User: The target is the lipopolysaccharide core biosynthesis glycosyltransferase WaaE, from Gammaproteobacteria.

Target sequence: MILALSVIIITKDAEKTIQSCLDSVKWADEIIIFDSGSQDSTLEYCRSYTQKIFLTDWPGFGVQKNRALNKAKGQWVLSIDADESLSDDLIEEIKQIIYHNPQERHDAFEIKRISFFAGKKVRYGDWRNDKVVRLFRRLPPIQFTSSMIHERLKGYRHLGRLKNPMLHKTMETMSHVLMKLEYYSSFGAQVAYQKRKKSTLFKAILHALWCFIRGYLLRLGFLDGREGFILAISNASGVFYRYIKLIYLYKTHHVR

Starting minibinder: LELLRSPGPIGFIARFILATIIVFPIHAAADKARVAANGESTEDNPTIEEADEWFLRALRSKR

Predicted starting complex, target first:
Amino acid sequence: MILALSVIIITKDAEKTIQSCLDSVKWADEIIIFDSGSQDSTLEYCRSYTQKIFLTDWPGFGVQKNRALNKAKGQWVLSIDADESLSDDLIEEIKQIIYHNPQERHDAFEIKRISFFAGKKVRYGDWRNDKVVRLFRRLPPIQFTSSMIHERLKGYRHLGRLKNPMLHKTMETMSHVLMKLEYYSSFGAQVAYQKRKKSTLFKAILHALWCFIRGYLLRLGFLDGREGFILAISNASGVFYRYIKLIYLYKTHHVR
Amino acid sequence: LELLRSPGPIGFIARFILATIIVFPIHAAADKARVAANGESTEDNPTIEEADEWFLRALRSKR
């Protein structure tokens, strides 16, 4: 039996969202889950939907998605994150491609993602225009880049675009927002240090101010109300500390 | 614009915003020209704008 669609999911500690995710894709021929150390009820929910659950370390987003892709046996693959779900309209759109269009010429599809911040849909600012390539044919050249973050699909030749969006509903607390600011400002500073980029207090202030003005004013973030403002401040704070942390990385590694 | 000429804190804020809008693109353009003149790949040595956008996208990620 040739499978039409494999769904691949990477996850960790997603008990609040994984059931909605899995419900939206339970119609697929195969669901493959790679978990990198969940300690909540995530795996318990997953076991109700599939037996193809693999427990692993965390090698970064790209490598983890490729591990899951290597287990897939469908002619098409859908990559979906544990905090995402397909709308009914998107499900039907995908089914038309997978099951009812054997002459489909595209080998990959871009899908818009509706972003949420603090439980509210955000349409403007820095998180506007979120698009990801998530549906693709299982062909040898088509795989993810090996990056820790910002992995992208490569090797496709004919990119299509789906009309209906995917939902990215997260109910992040402000503590979660701050934890991500800490993690990614540190990670970003380390990457910049490895590339020999330099920083000063003036750069930190200039880039943070620009980030806020661009996101909140020029990208119309104020149209998202209170959450638009909080998001703009949060992003600017992260940019500020990325540059500040970079200053201090040079001080800790300086011998003279 | 009349807002830019306003006395007091509103005028100060407007002028500060305008100055940032002018200064940052010049700063970013100079950086982009330096990277291009050195023949470096933008993926391996991103411009400051690309690095900032990379970071902002990371803040949206689950992990």

Expert: The structures and binding effects discussed here are all computed predictions, not measurements.

User: Binder I48, in helix 2, rests against target H207. Should I prioritize I48V when choosing which binders to make?

Expert: No, deprioritize it; predicted binding falls sharply, and the mutant has no reliable placement on the target. Valine is one carbon smaller and may leave H207 poorly supported.

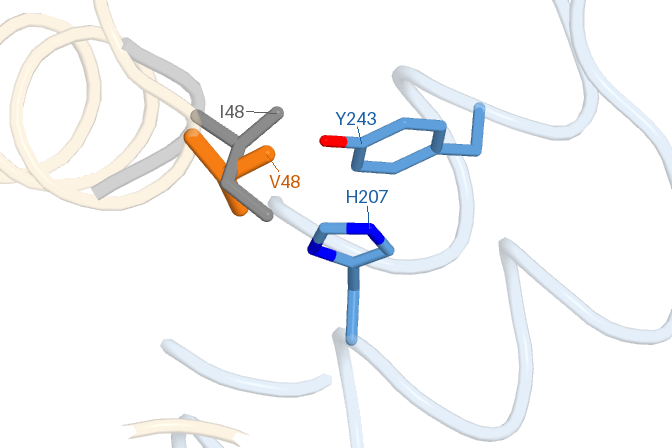
I48V near target H207 and Y243, with the old side chain gray, the new one orange and target residues blue. Dashes in these pictures mark polar contacts in a single prediction; only those that persist from model to model count as bonds in the text.

User: Binder D52 forms a salt bridge with target R242 and hydrogen bonds to H207 and Y243. I need a binder at least as good as the running best. Does D52H clear that bar?

Expert: No, it is predicted to fall far short. No dependable bound structure emerges. Histidine is bulkier and lacks the negative charge, so it probably cannot serve that polar cluster.

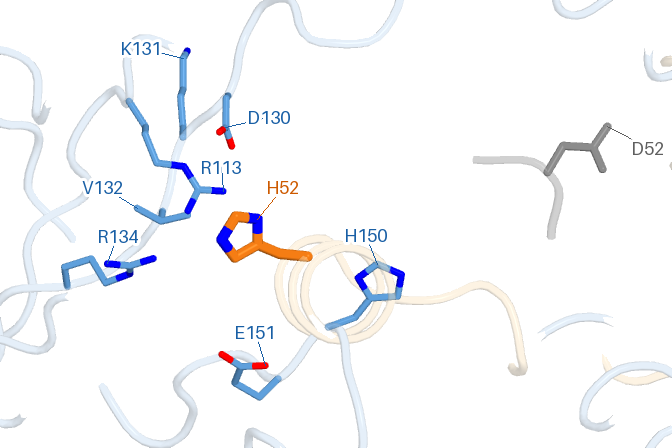
D52H laid onto the earlier design's pose, with target residues including R113, D130 and H150.

User: Binder S61 hydrogen bonds to target Y184 and, through its backbone, K180. How does S61D bind compared with the running best?

Expert: It is predicted to bind more tightly and becomes the running best. D61 trades those bonds for a salt bridge with target R113, which plausibly outweighs the like charge of nearby target D130. Binder R60 also gains a backbone hydrogen bond to target T170.

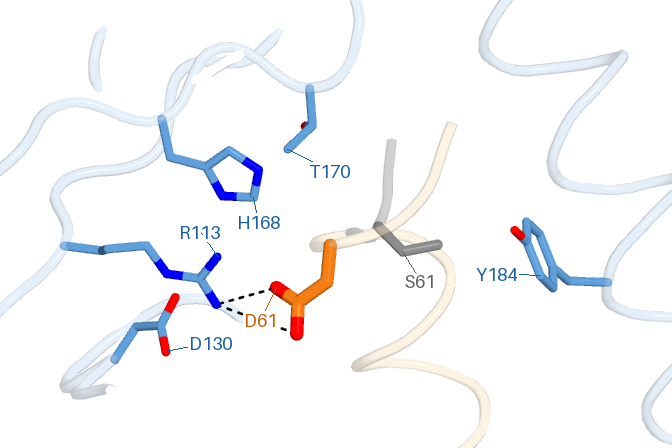
S61D with target R113, D130 and Y184.

User: Binder F16 touches target L209, while binder L59 nestles among target K180, L181 and Y184. Does F16W/L59I give the target a stronger partner?

Expert: No, a roughly equivalent one is predicted, so neither swap is kept. W16 adds target F202 and I205, and I59 adds target M171, but binder W54 loses contacts. These changes may offset each other.

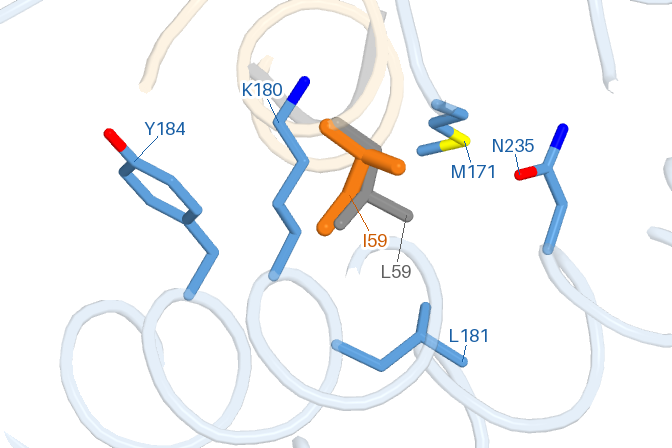
L59I with target M171, K180, L181 and Y184.

User: Binder E49 has no steady partner, while L59 lies against target K180, L181 and Y184. Should I prioritize E49I/L59K?

Expert: No; expected binding drops steeply, leaving no trustworthy pose. Lysine may be unwelcome in a greasy site beside the positive K180, though the two swaps' effects cannot be separated.

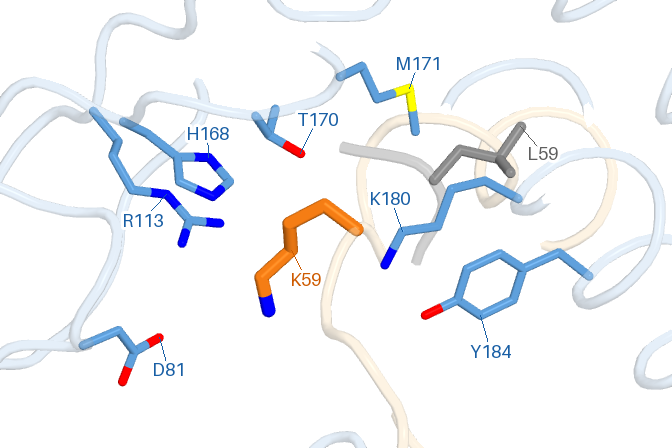
L59K with target M171, K180 and Y184.

User: Binder R60 touches target W127, pairs with D130, bonds through its backbone to T170 and sits near the positive R113. Is R60N at least as good as the running best?

Expert: Yes, it about matches it in the predictions, without replacing it. N60 keeps the W127 contact and hydrogen bonds to target S115, D130, H168 and T170. Those bonds, and relief from repulsion, may compensate for the lost salt bridge.

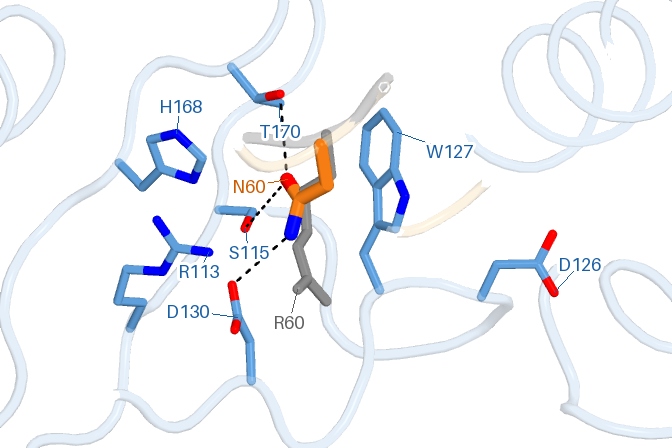
R60N with target S115, W127, D130, H168 and T170.

User: Binder W54 lies against target I149, H150 and F187, and hydrogen bonds to H150. Describe how W54Q binds.

Expert: It is modelled to bind much as the running best does, and W54 stays. Q54 only grazes H150, suggesting that the large ring contributes less than its contacts imply.

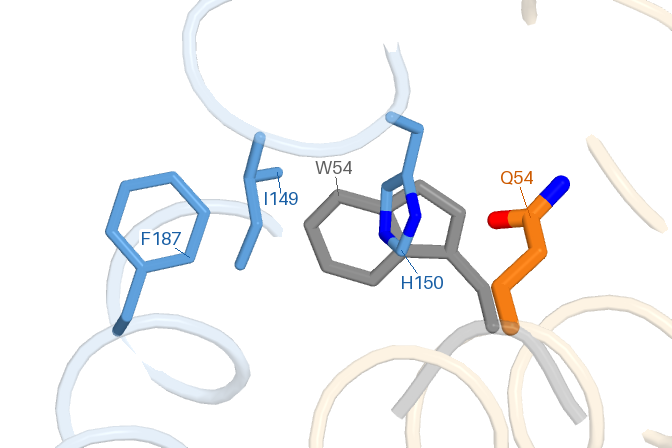
W54Q with target I149, H150 and F187.

User: Binder I21 touches target I213, and binder L59 meets target K180, L181 and Y184. Does I21Y/L59F make a stronger partner?

Expert: No, a far weaker one is predicted, with no credible docking arrangement. Both swaps put aromatic rings where smaller aliphatic side chains fit, so crowding is plausible at either site.

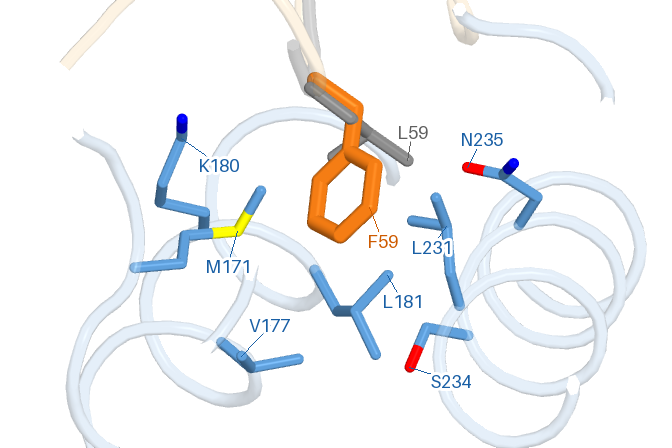
L59F with target M171, K180, L181 and N235.

User: In binder helix 1, F24 and H27 both contact target L206 and H207. F24 also meets target W210, and H27 hydrogen bonds to H207. Should I prioritize F24Y/H27Y?

Expert: Yes; predicted binding rises, and both swaps join S61D in the running best. The tyrosines keep the same partners, including the hydrogen bond, so the contacts do not readily explain the gain.

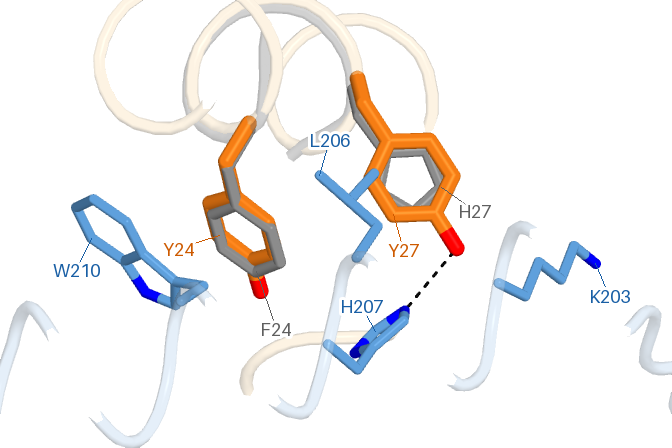
F24Y/H27Y with target K203, L206, H207 and W210.

User: Binder D52 still engages target H207, R242 and Y243. Does D52N at least equal the running best?

Expert: No, its computed binding falls far short, and its placement is uncertain. Asparagine is similar in size and can hydrogen bond, but is neutral. Together with D52H, this points to a need for negative charge beside R242.

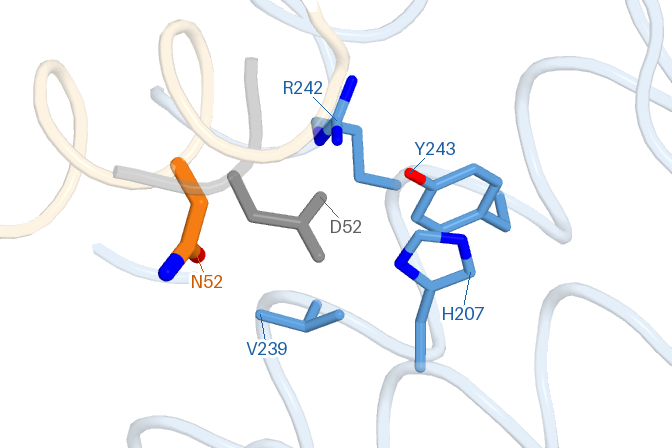
D52N laid onto the earlier design's pose, with target H207, R242 and Y243.

User: Binder R57 leans on target H150. How does R57E compare with the running best?

Expert: It is expected to bind about equally and is not carried forward. E57 has no lasting target contact. Tolerance of a reversed charge suggests that this position matters little.

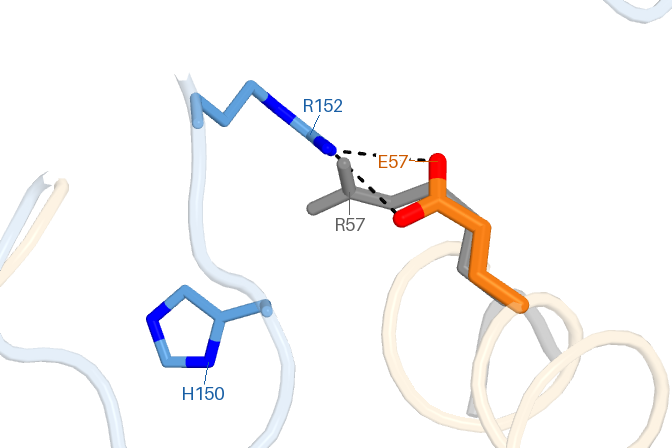
R57E with target H150 and R152.

User: Binder T20 touches target L209, W210 and I213, and the backbone of binder loop residue E43 bonds to target K195. Does T20S/E43D give a stronger partner?

Expert: No, a weaker one, by prediction. D43 keeps the backbone bond, but S20 retains only L209. Losing threonine's methyl group may loosen the packing, although neither swap is tested alone.

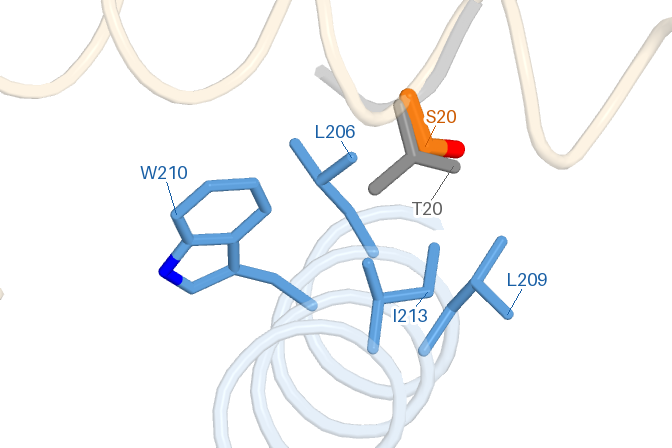
T20S with target L209, W210 and I213.

User: Binder P25, within helix 1, makes no steady target contact. Should I prioritize P25Q?

Expert: Yes; modelled binding rises, and the swap enters the running best. Q25 only brushes target W210, but binder I21 now packs against that ring. Proline disrupts helical hydrogen bonding, so replacing it may let the helix settle better.

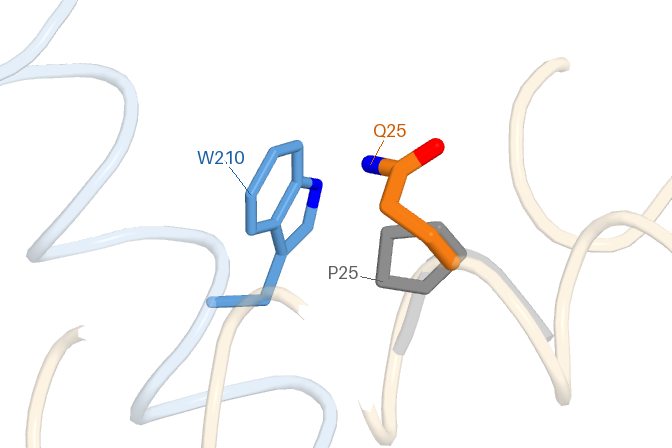
P25Q with target W210.

User: Binder I21 now contacts target W210 and I213. Is I21F at least as good as the running best?

Expert: No, it is predicted to fall short. F21 keeps W210 but loses I213. A branched aliphatic side chain seems to fit better than a ring, consistent with the earlier mutant containing I21Y.

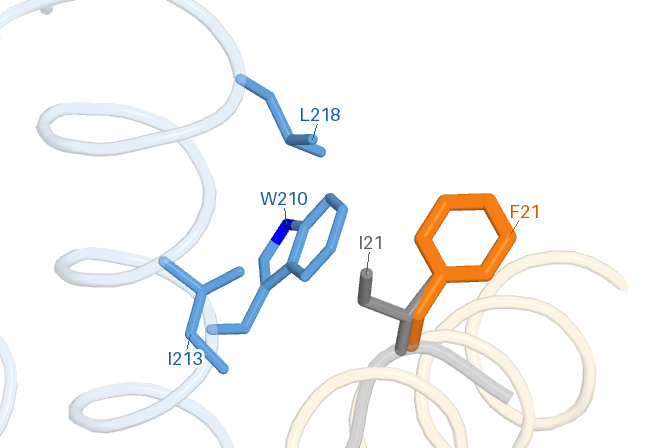
I21F with target W210, I213 and L218.

User: Binder Y27 lies against target K203, L206 and H207, hydrogen bonding to H207. Describe how Y27H binds.

Expert: Its predicted binding is about that of the running best, so Y27 stays. H27 keeps the same partners and bond. This hints that F24Y supplies the earlier paired gain, though Q25 is now present too.

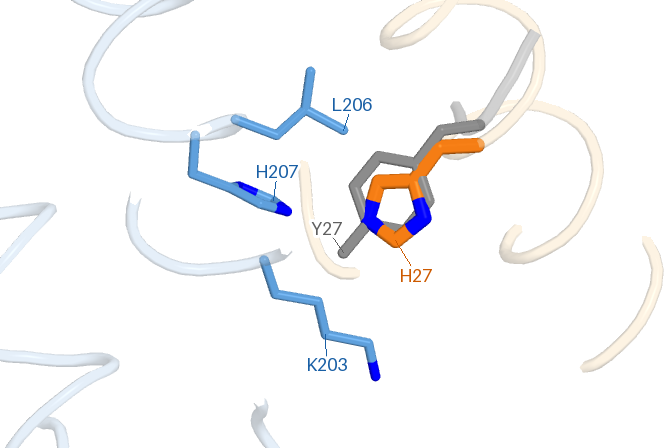
Y27H with target K203, L206 and H207.

User: Which design comes out best overall?

Expert: The F24Y/P25Q/H27Y/S61D mutant, which is predicted to bind far better than the start and has a confidently modelled interface.

Its sequence: LELLRSPGPIGFIARFILATIIVYQIYAAADKARVAANGESTEDNPTIEEADEWFLRALRDKR

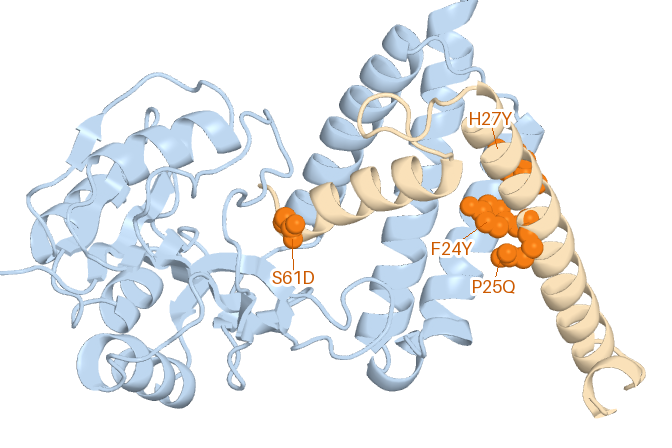
The whole final complex, with the target pale blue, the binder pale orange and side chains that differ from the start as orange spheres.

User: What does this target want from a binder?

Expert: In binder helix 2, the predictions favor aspartate at 52 facing target R242, aspartate at 61 facing target R113, and isoleucine at 48 against target H207. Leucine, or apparently isoleucine, suits 59 beside target L181 and Y184. Binder F55 and L56 add packing, and E53 pairs with target R214 and R219, but no swap tests them.

In helix 1, they favor threonine at 20, isoleucine at 21 and tyrosine at 24 along the hydrophobic patch of target L206, W210 and I213. Glutamine is preferred to proline at 25, and either tyrosine or histidine supplies a hydrogen-bonding ring at 27.

Binder positions 54, 57 and 60 tolerate the swaps tried. The predictions argue against removing the charge at 52, shortening 48 or putting a ring at 21. Less certainly, because the swaps come in pairs, they also disfavor serine at 20 and lysine or phenylalanine at 59.